An antibody that binds a helical surface must satisfy whatever side chains the helices turn outward. At this site on an AraC family transcriptional regulator from Niallia taxi, they are a mixed set: arginine and lysine carry positive charge, glutamine offers hydrogen bonds, and histidine and tyrosine combine flat faces with polar edges. The problem is to cover the nonpolar surface while replacing the water that the polar groups lose.

The target sequence is: MARLADKQRNNVAPSNSYIKKALTFIHQHYDCDIQVKDIASILNLHPGYFHRIFKQHIGCTVMEYLSSVRMDKAKMLLSDTDISISDVPDYVGINSTQYFSALFKKHTLETPLLYRRKHQTIRNTIPRDDVIIENSSYNFTPF

The starting antibody Fv is: VH: QVQLQQSGTELKKPGASVKISCKATGYTITDDDMEWIKQRPGHGLEWIGEIFPEDGIINYNENFKGKATFTANTSSNTVYMQLSSLTSEDSAVYYCARDYNGEGFDYWGQGTLVTVSA VL: DIVMTQSQKFMSTSVGDRVSVTCKASQNVNNSVAWYQEKPGQSPKTLIYSASKRASGVPDRFTGSASGTDFTLTITNVQSEDLAEYFCQQLSGPTITFGGGTKLEIK

Structure prediction before any mutation:
Amino acid sequence: MARLADKQRNNVAPSNSYIKKALTFIHQHYDCDIQVKDIASILNLHPGYFHRIFKQHIGCTVMEYLSSVRMDKAKMLLSDTDISISDVPDYVGINSTQYFSALFKKHTLETPLLYRRKHQTIRNTIPRDDVIIENSSYNFTPF
Amino acid sequence: QVQLQQSGTELKKPGASVKISCKATGYTITDDDMEWIKQRPGHGLEWIGEIFPEDGIINYNENFKGKATFTANTSSNTVYMQLSSLTSEDSAVYYCARDYNGEGFDYWGQGTLVTVSA
Amino acid sequence: DIVMTQSQKFMSTSVGDRVSVTCKASQNVNNSVAWYQEKPGQSPKTLIYSASKRASGVPDRFTGSASGTDFTLTITNVQSEDLAEYFCQQLSGPTITFGGGTKLEIK
């Protein structure tokens, strides 16, 4: 079993095939604790070789790519859901809220809070965030 | 701008070890891979291996496993190669070089001559 | 390991000529090939990466090309300072390997 699989992997898989599998794995598991060695192991490749061919094809490191995927998912969670900002890091596989906030601001040039306020597609029925709306200005107009 | 400064010439006896340093200036060693290359007179270039200091990922040429050991000190922005159990076959010029996105080596150190003789 | 074969160990040419240094890979290397120039007493210098991309500061008279597993470094309008040894390199396989080198002599 293992020897046959090794022969087939070594003889037929071009580097593009390995990269396709790596990208698929990253997009499916971005919320997990992934290291370069974990992906290399799944591909049955040496981590150093995998690191080099990934950079050749993608133009950045595996961990830089993973961070970009995680930030894209965080943007979607902030704009499209009501998930608490403090919970978003866990949903994208980042265990440090401080690290998440720094990375998010580096990626988007906005804090997570500011990003949500500017880009949220979900509408509250009552304004929040300490904005005081006196009910006397509230209108019962139909749509 | 980017410069790789290697340690100086080494004269060693068979059985000894040597540690060659490669200090980077103009960039941070955690940003790119560092490569090590051996050149014996008249024998061309032989790749020893590579290190990515950010993640501690190391890839040795099989012919140099057990001979070469790579380490890095990020606070001094320096990569090291130790050669153990020296023989006359280890007499060579050794280069460090920075890898450019896995496409080639864009900056080379000046080389370190190691001479092993009884 | 992927073998890079430079079949000509020595070549002679004259100033102003066109010369081609060849390199054959033992298998497909996806054009992950670089070319280096090593002048006497100097460390290697990168000329070409990715088979055909000229490195920064390299004169236009140096051109890299590829056909399948055959790689060529072409030097046009050869100058006296082009006296050097030229190496190809592949970076596609698990082990990076170099060609044996081609020494260019200027008559």

HC and LC mark residues of the antibody's heavy and light chains, numbered sequentially along each chain. All structures and binding changes here are computed predictions, not measurements.

In the starting model, target Arg52 forms a salt bridge with HC Glu50, lies against LC Ile96 and makes backbone hydrogen bonds with CDR-L3. Target His51 meets HC Asp33 and the hydrophobic side chains of CDR-H2. Each candidate is made from, and compared with, the parent, meaning the best design so far.

The first candidate changes HC Asn101 to Tyr in CDR-H3, where the asparagine only grazes target Lys55 and Gln56. Predicted affinity decreases, and the parent is retained. The tyrosine rests against target Lys55 and Gly59, but this added contact apparently does not repay the cost of accommodating a large ring.

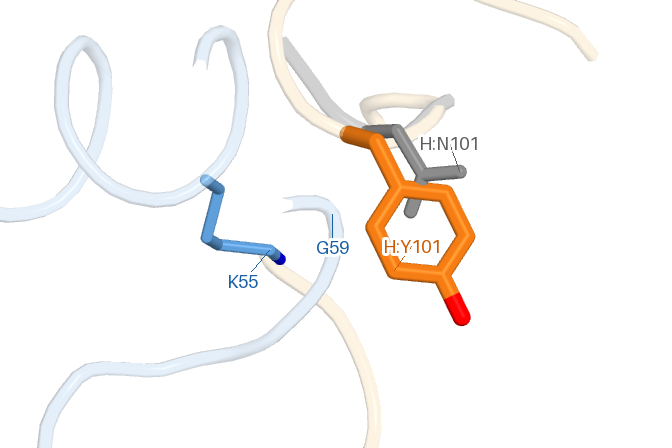
HC Asn101 to Tyr, with the old side chain in gray, the new one in orange, and target Lys55 and Gly59 in blue. Here and below, any dashes link polar atoms that lie close in one sampled model; the description keeps to bonds found in a majority of the models.

The next candidate combines HC Asn59 to Pro in CDR-H2 with HC Gly102 to Gln in CDR-H3. The asparagine lies against target His46 and Gly48, and the glycine makes a backbone hydrogen bond with target Gln56. The result is a large predicted loss, and both mutations are dropped. The complex cannot be modelled reliably, so new contacts cannot be assigned. Introducing proline and removing glycine both restrict the backbone, and either could be responsible.

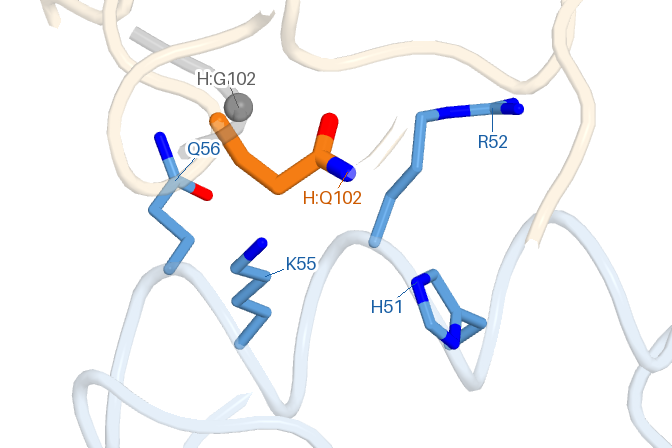
HC Gly102 to Gln, shown with target His51, Arg52, Lys55 and Gln56.

In CDR-L3, LC Pro94 to Ser replaces a residue that touches target Tyr49 and shares a backbone hydrogen bond with target Arg52. This mutation is predicted to impair binding severely, so proline stays. Serine keeps the same contacts, which therefore do not explain the loss. One possibility is that the proline ring holds the loop in the shape needed to receive the arginine.

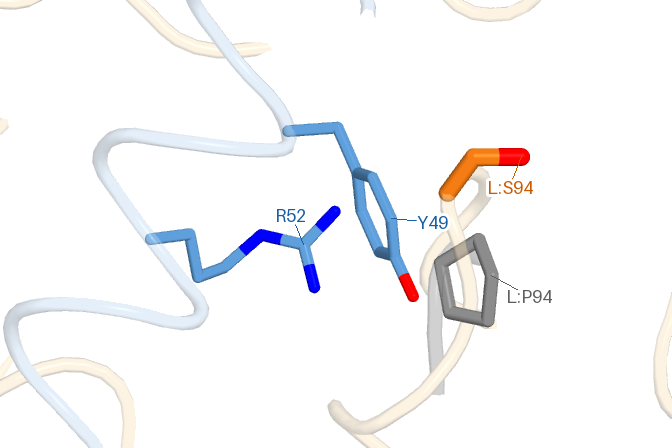
LC Pro94 to Ser, beside target Tyr49 and Arg52.

HC Asp31 to Glu lengthens a CDR-H1 side chain that has no persistent contact with the target. Predicted affinity is essentially unchanged, and the mutation is not kept. Glutamate finds no steady partner either, and preserving the charge away from the interface probably gives the target little to distinguish.

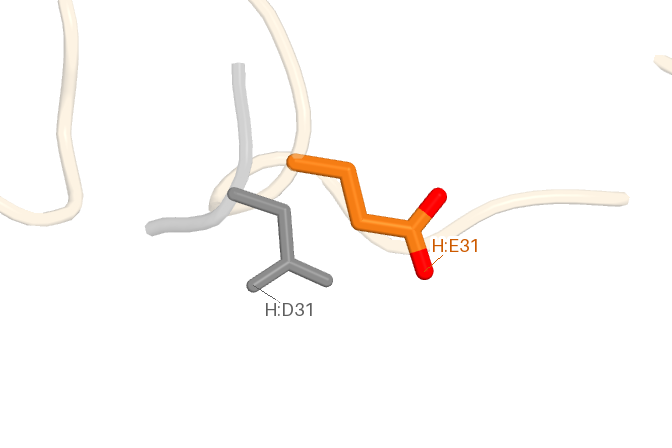
HC Asp31 to Glu, with no target residue near enough to be drawn.

HC Ile57 to Phe enlarges a CDR-H2 residue nestled against target Val36, Pro47 and His51. Predicted affinity decreases sharply, and isoleucine is retained. No dependable binding arrangement emerges for this candidate. Both residues are hydrophobic, so shape is the likely difficulty: a broad, rigid ring may not fit where a compact branched chain does.

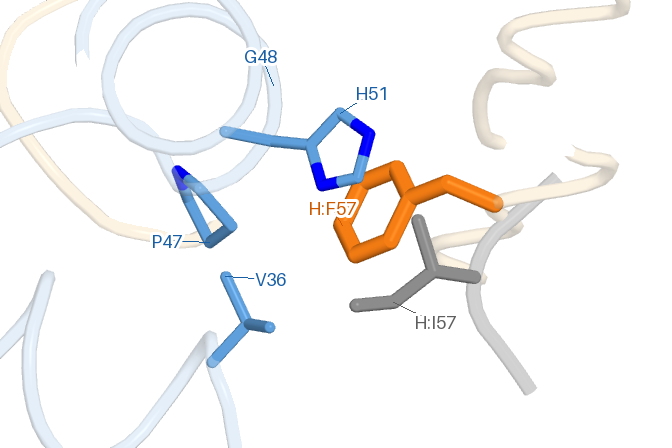
HC Ile57 to Phe, with target Val36, Pro47, Gly48 and His51.

In the same loop, HC Asp55 to Glu alters a residue that only brushes target Val36 and Met63. The mutation is predicted to improve binding, and this candidate becomes the parent. Glutamate now packs against target Met63, while elsewhere HC Asp99 gains a salt bridge with target Lys55. The extra methylene plausibly supplies the reach to meet the methionine, although some benefit may come indirectly from the new ion pair.

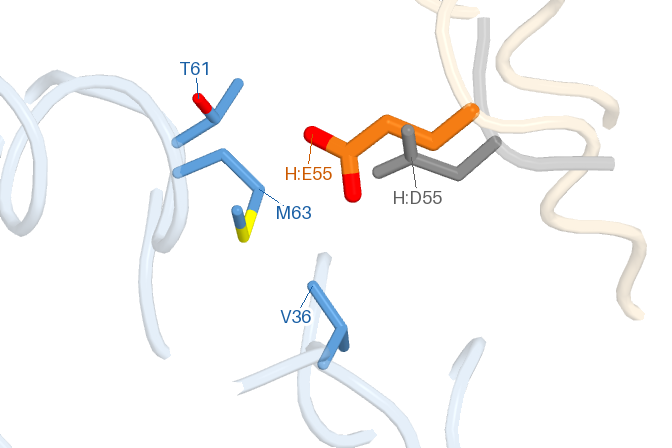
HC Asp55 to Glu, with target Val36, Thr61 and Met63.

HC Glu103 to His changes a CDR-H3 residue that lacks a stable partner on the target. Predicted affinity increases, and the histidine is carried forward with HC Glu55. Its ring settles against target Gln56. An imidazole is flat and polar, which may suit it to covering a glutamine at a partly exposed position.

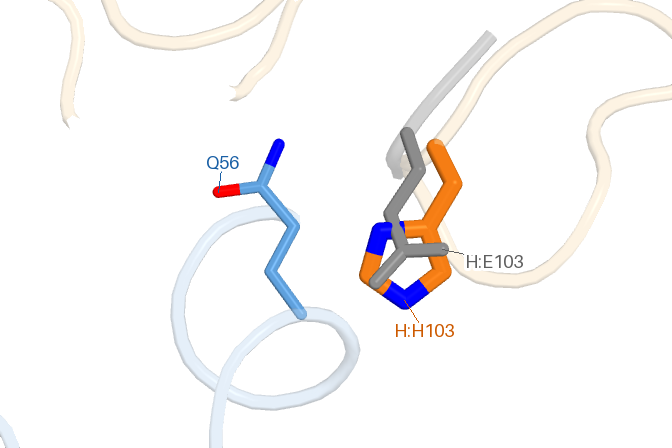
HC Glu103 to His, shown with target Gln56.

Another candidate pairs HC Asp33 to Ser in CDR-H1 with LC Asn30 to Phe in CDR-L1. In the parent, the aspartate hydrogen-bonds to target His51 and forms a salt bridge with target Lys55, while the asparagine skims target Ala13 and Ser15. A large predicted loss follows, and neither mutation is kept. Serine makes no lasting contact, and phenylalanine leans on target Pro14. Target Lys55 exchanges HC Asp99 for HC Asp31 and Asp32, HC Phe52 shifts from target Thr61 to Gly48, and HC Glu55 leaves target Met63. Removing a well-placed carboxylate could explain this rearrangement, but the effects of the two mutations are not separated.

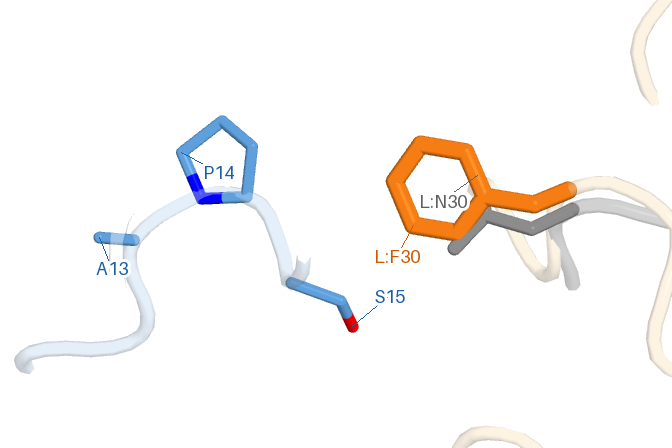
LC Asn30 to Phe, with target Ala13, Pro14 and Ser15.

HC Phe52 to Asn in CDR-H2 is next combined with LC Ser92 to Trp in CDR-L3. The phenylalanine covers target His51 and Thr61, and the serine has a backbone hydrogen bond with target Tyr49. Together the mutations are predicted to impair binding greatly, and the parent stands. Asparagine touches and hydrogen-bonds to target His51 but loses Thr61. Tryptophan preserves the backbone bond and reaches target His57, while HC Ile57 trades target His51 for Pro47. The new contacts seem a poor exchange for the original packing.

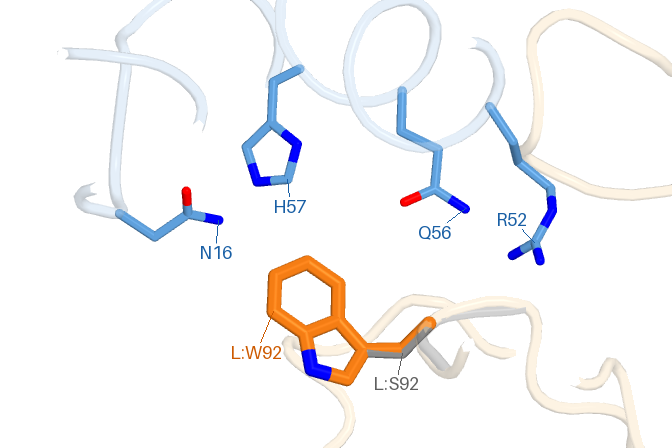
LC Ser92 to Trp, with the old binder laid onto the new pose and target Asn16, Arg52, Gln56 and His57 drawn.

HC Phe52 to Asn is then made alone, again removing the ring from target His51 and Thr61. Predicted affinity decreases, though less than with the pair, and phenylalanine stays. Asparagine contacts only target His51, suggesting that it is too small to span the patch. The comparison also implies that LC Trp92 adds to the predicted loss in the double mutant.

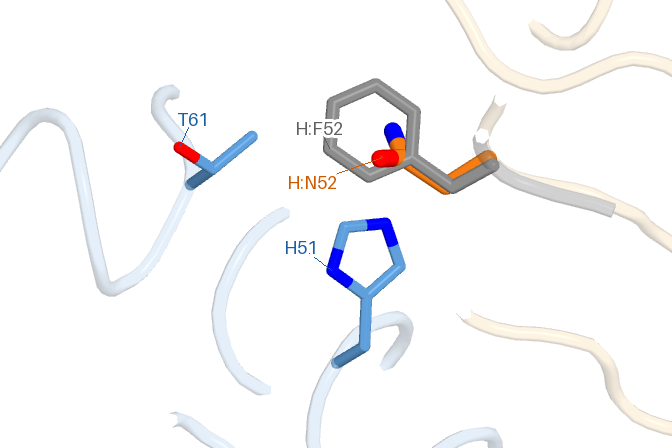
HC Phe52 to Asn, with target His51 and Thr61.

Within CDR-H2, HC Glu54 to Lys accompanies HC Asn59 to Phe. The glutamate has no regular target contact, and the asparagine sits against target His46 and Gly48. The pair gives a predicted gain, and both mutations enter the parent. Phenylalanine keeps the asparagine's contacts and extends to target Tyr49, while lysine just reaches target Glu64. Broader aromatic packing is a reasonable explanation, but the charge reversal near an acidic residue may also help, and neither mutation can be credited alone.

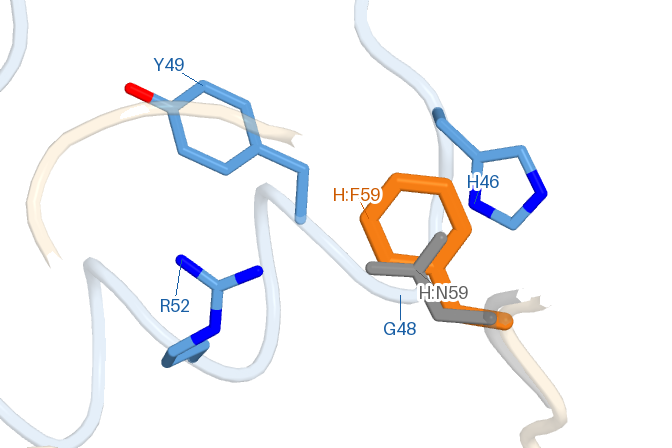
HC Asn59 to Phe, with target His46, Gly48, Tyr49 and Arg52.

HC Phe52 to Tyr adds a hydroxyl to the ring lying across target His51 and Thr61. Predicted binding stays about level, so the parent is unchanged. Tyrosine covers the same residues. Taken with the asparagine result, this suggests that the aromatic ring does the work and the hydroxyl adds little.

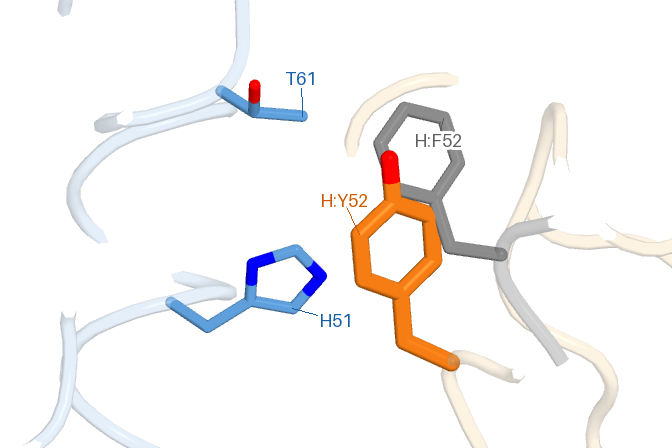
HC Phe52 to Tyr, beside target His51 and Thr61.

HC Asp33 to His replaces the carboxylate that engages target His51 and Lys55. The outcome is a predicted loss, and aspartate remains. Histidine still hydrogen-bonds to target His51 and packs against both it and Arg52, but target Lys55 loses its salt bridges to HC positions 33 and 99, turning to HC Asp32 and Asn101 instead. As with the serine-containing candidate, the likely lesson is that negative charge here helps to position the lysine.

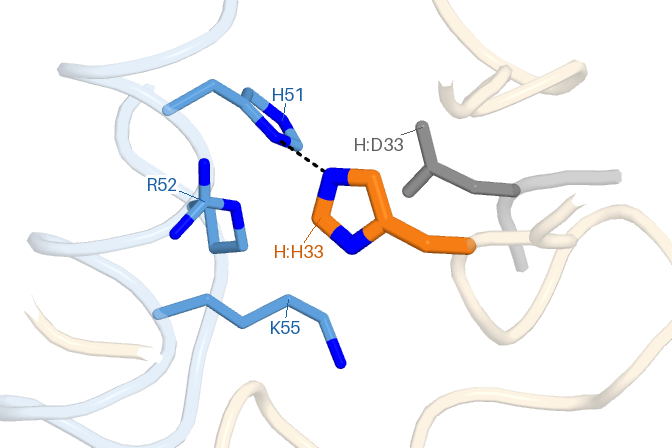
HC Asp33 to His, with target His51, Arg52 and Lys55.

HC Gly102 to Asp adds a side chain where glycine makes its backbone hydrogen bond with target Gln56. The mutation is predicted to impair binding and is set aside. Aspartate keeps only a glancing contact with the glutamine, HC His103 loses its packing there, and HC Asp32 replaces HC Asp99 as a partner of target Lys55. The loop may need glycine's small size or backbone freedom, which would also fit the earlier candidate containing HC Gln102.

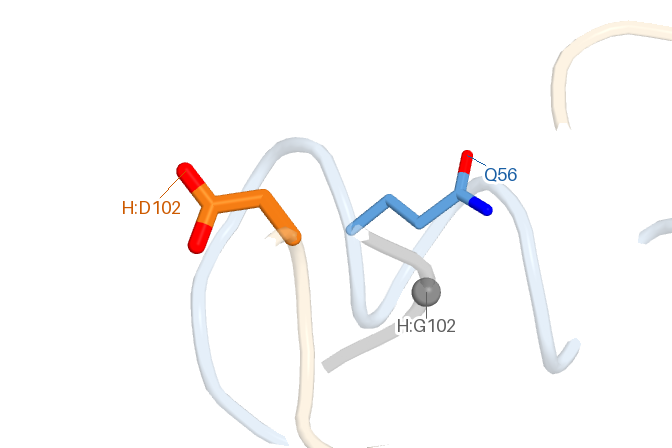
HC Gly102 to Asp, with the old binder laid onto the new pose and target Gln56 drawn.

The best design overall carries HC Glu54 to Lys, HC Asp55 to Glu, HC Asn59 to Phe and HC Glu103 to His, with the light chain unchanged. It shows a large predicted gain in affinity over the starting antibody, and its interface is modelled with confidence.

Its sequence is: VH: QVQLQQSGTELKKPGASVKISCKATGYTITDDDMEWIKQRPGHGLEWIGEIFPKEGIIFYNENFKGKATFTANTSSNTVYMQLSSLTSEDSAVYYCARDYNGHGFDYWGQGTLVTVSA VL: DIVMTQSQKFMSTSVGDRVSVTCKASQNVNNSVAWYQEKPGQSPKTLIYSASKRASGVPDRFTGSASGTDFTLTITNVQSEDLAEYFCQQLSGPTITFGGGTKLEIK

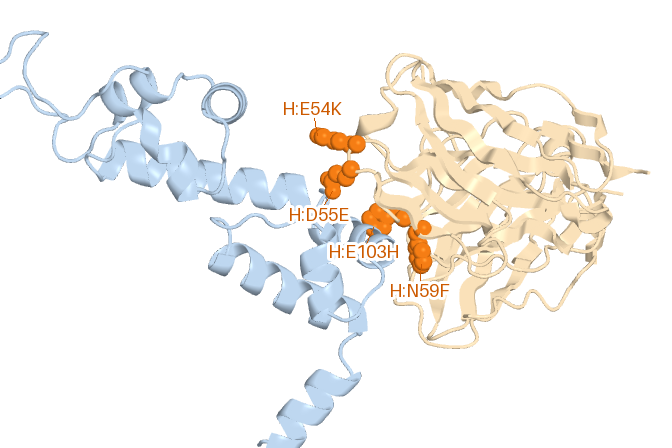
The whole final complex, with the target in pale blue, the binder in pale orange and the side chains that differ from the start as orange spheres.

The predictions favor a binder that meets this target's positive charges with well-placed carboxylates: HC Glu50 for target Arg52, and HC Asp33 and Asp99 for target Lys55. Around target His51, they favor an aromatic ring, Phe or Tyr, at HC 52 and the compact isoleucine at HC 57. Backbone hydrogen bonds with target Tyr49, Arg52 and Gln56 complete the core, where LC Pro94 and HC Gly102 probably maintain the loop shapes.

Around that core, the predictions favor side chains that extend the packing: HC Glu55 against target Met63, HC His103 against target Gln56, and HC Phe59 against target Tyr49, the last assessed only together with HC Lys54. They argue against removing the charge at HC 33 or the ring at HC 52, replacing LC Pro94 or HC Gly102, and placing bulky rings at HC 57, HC 101 or, probably, LC 92. Added contact tends to improve predicted binding only when the central interactions stay intact.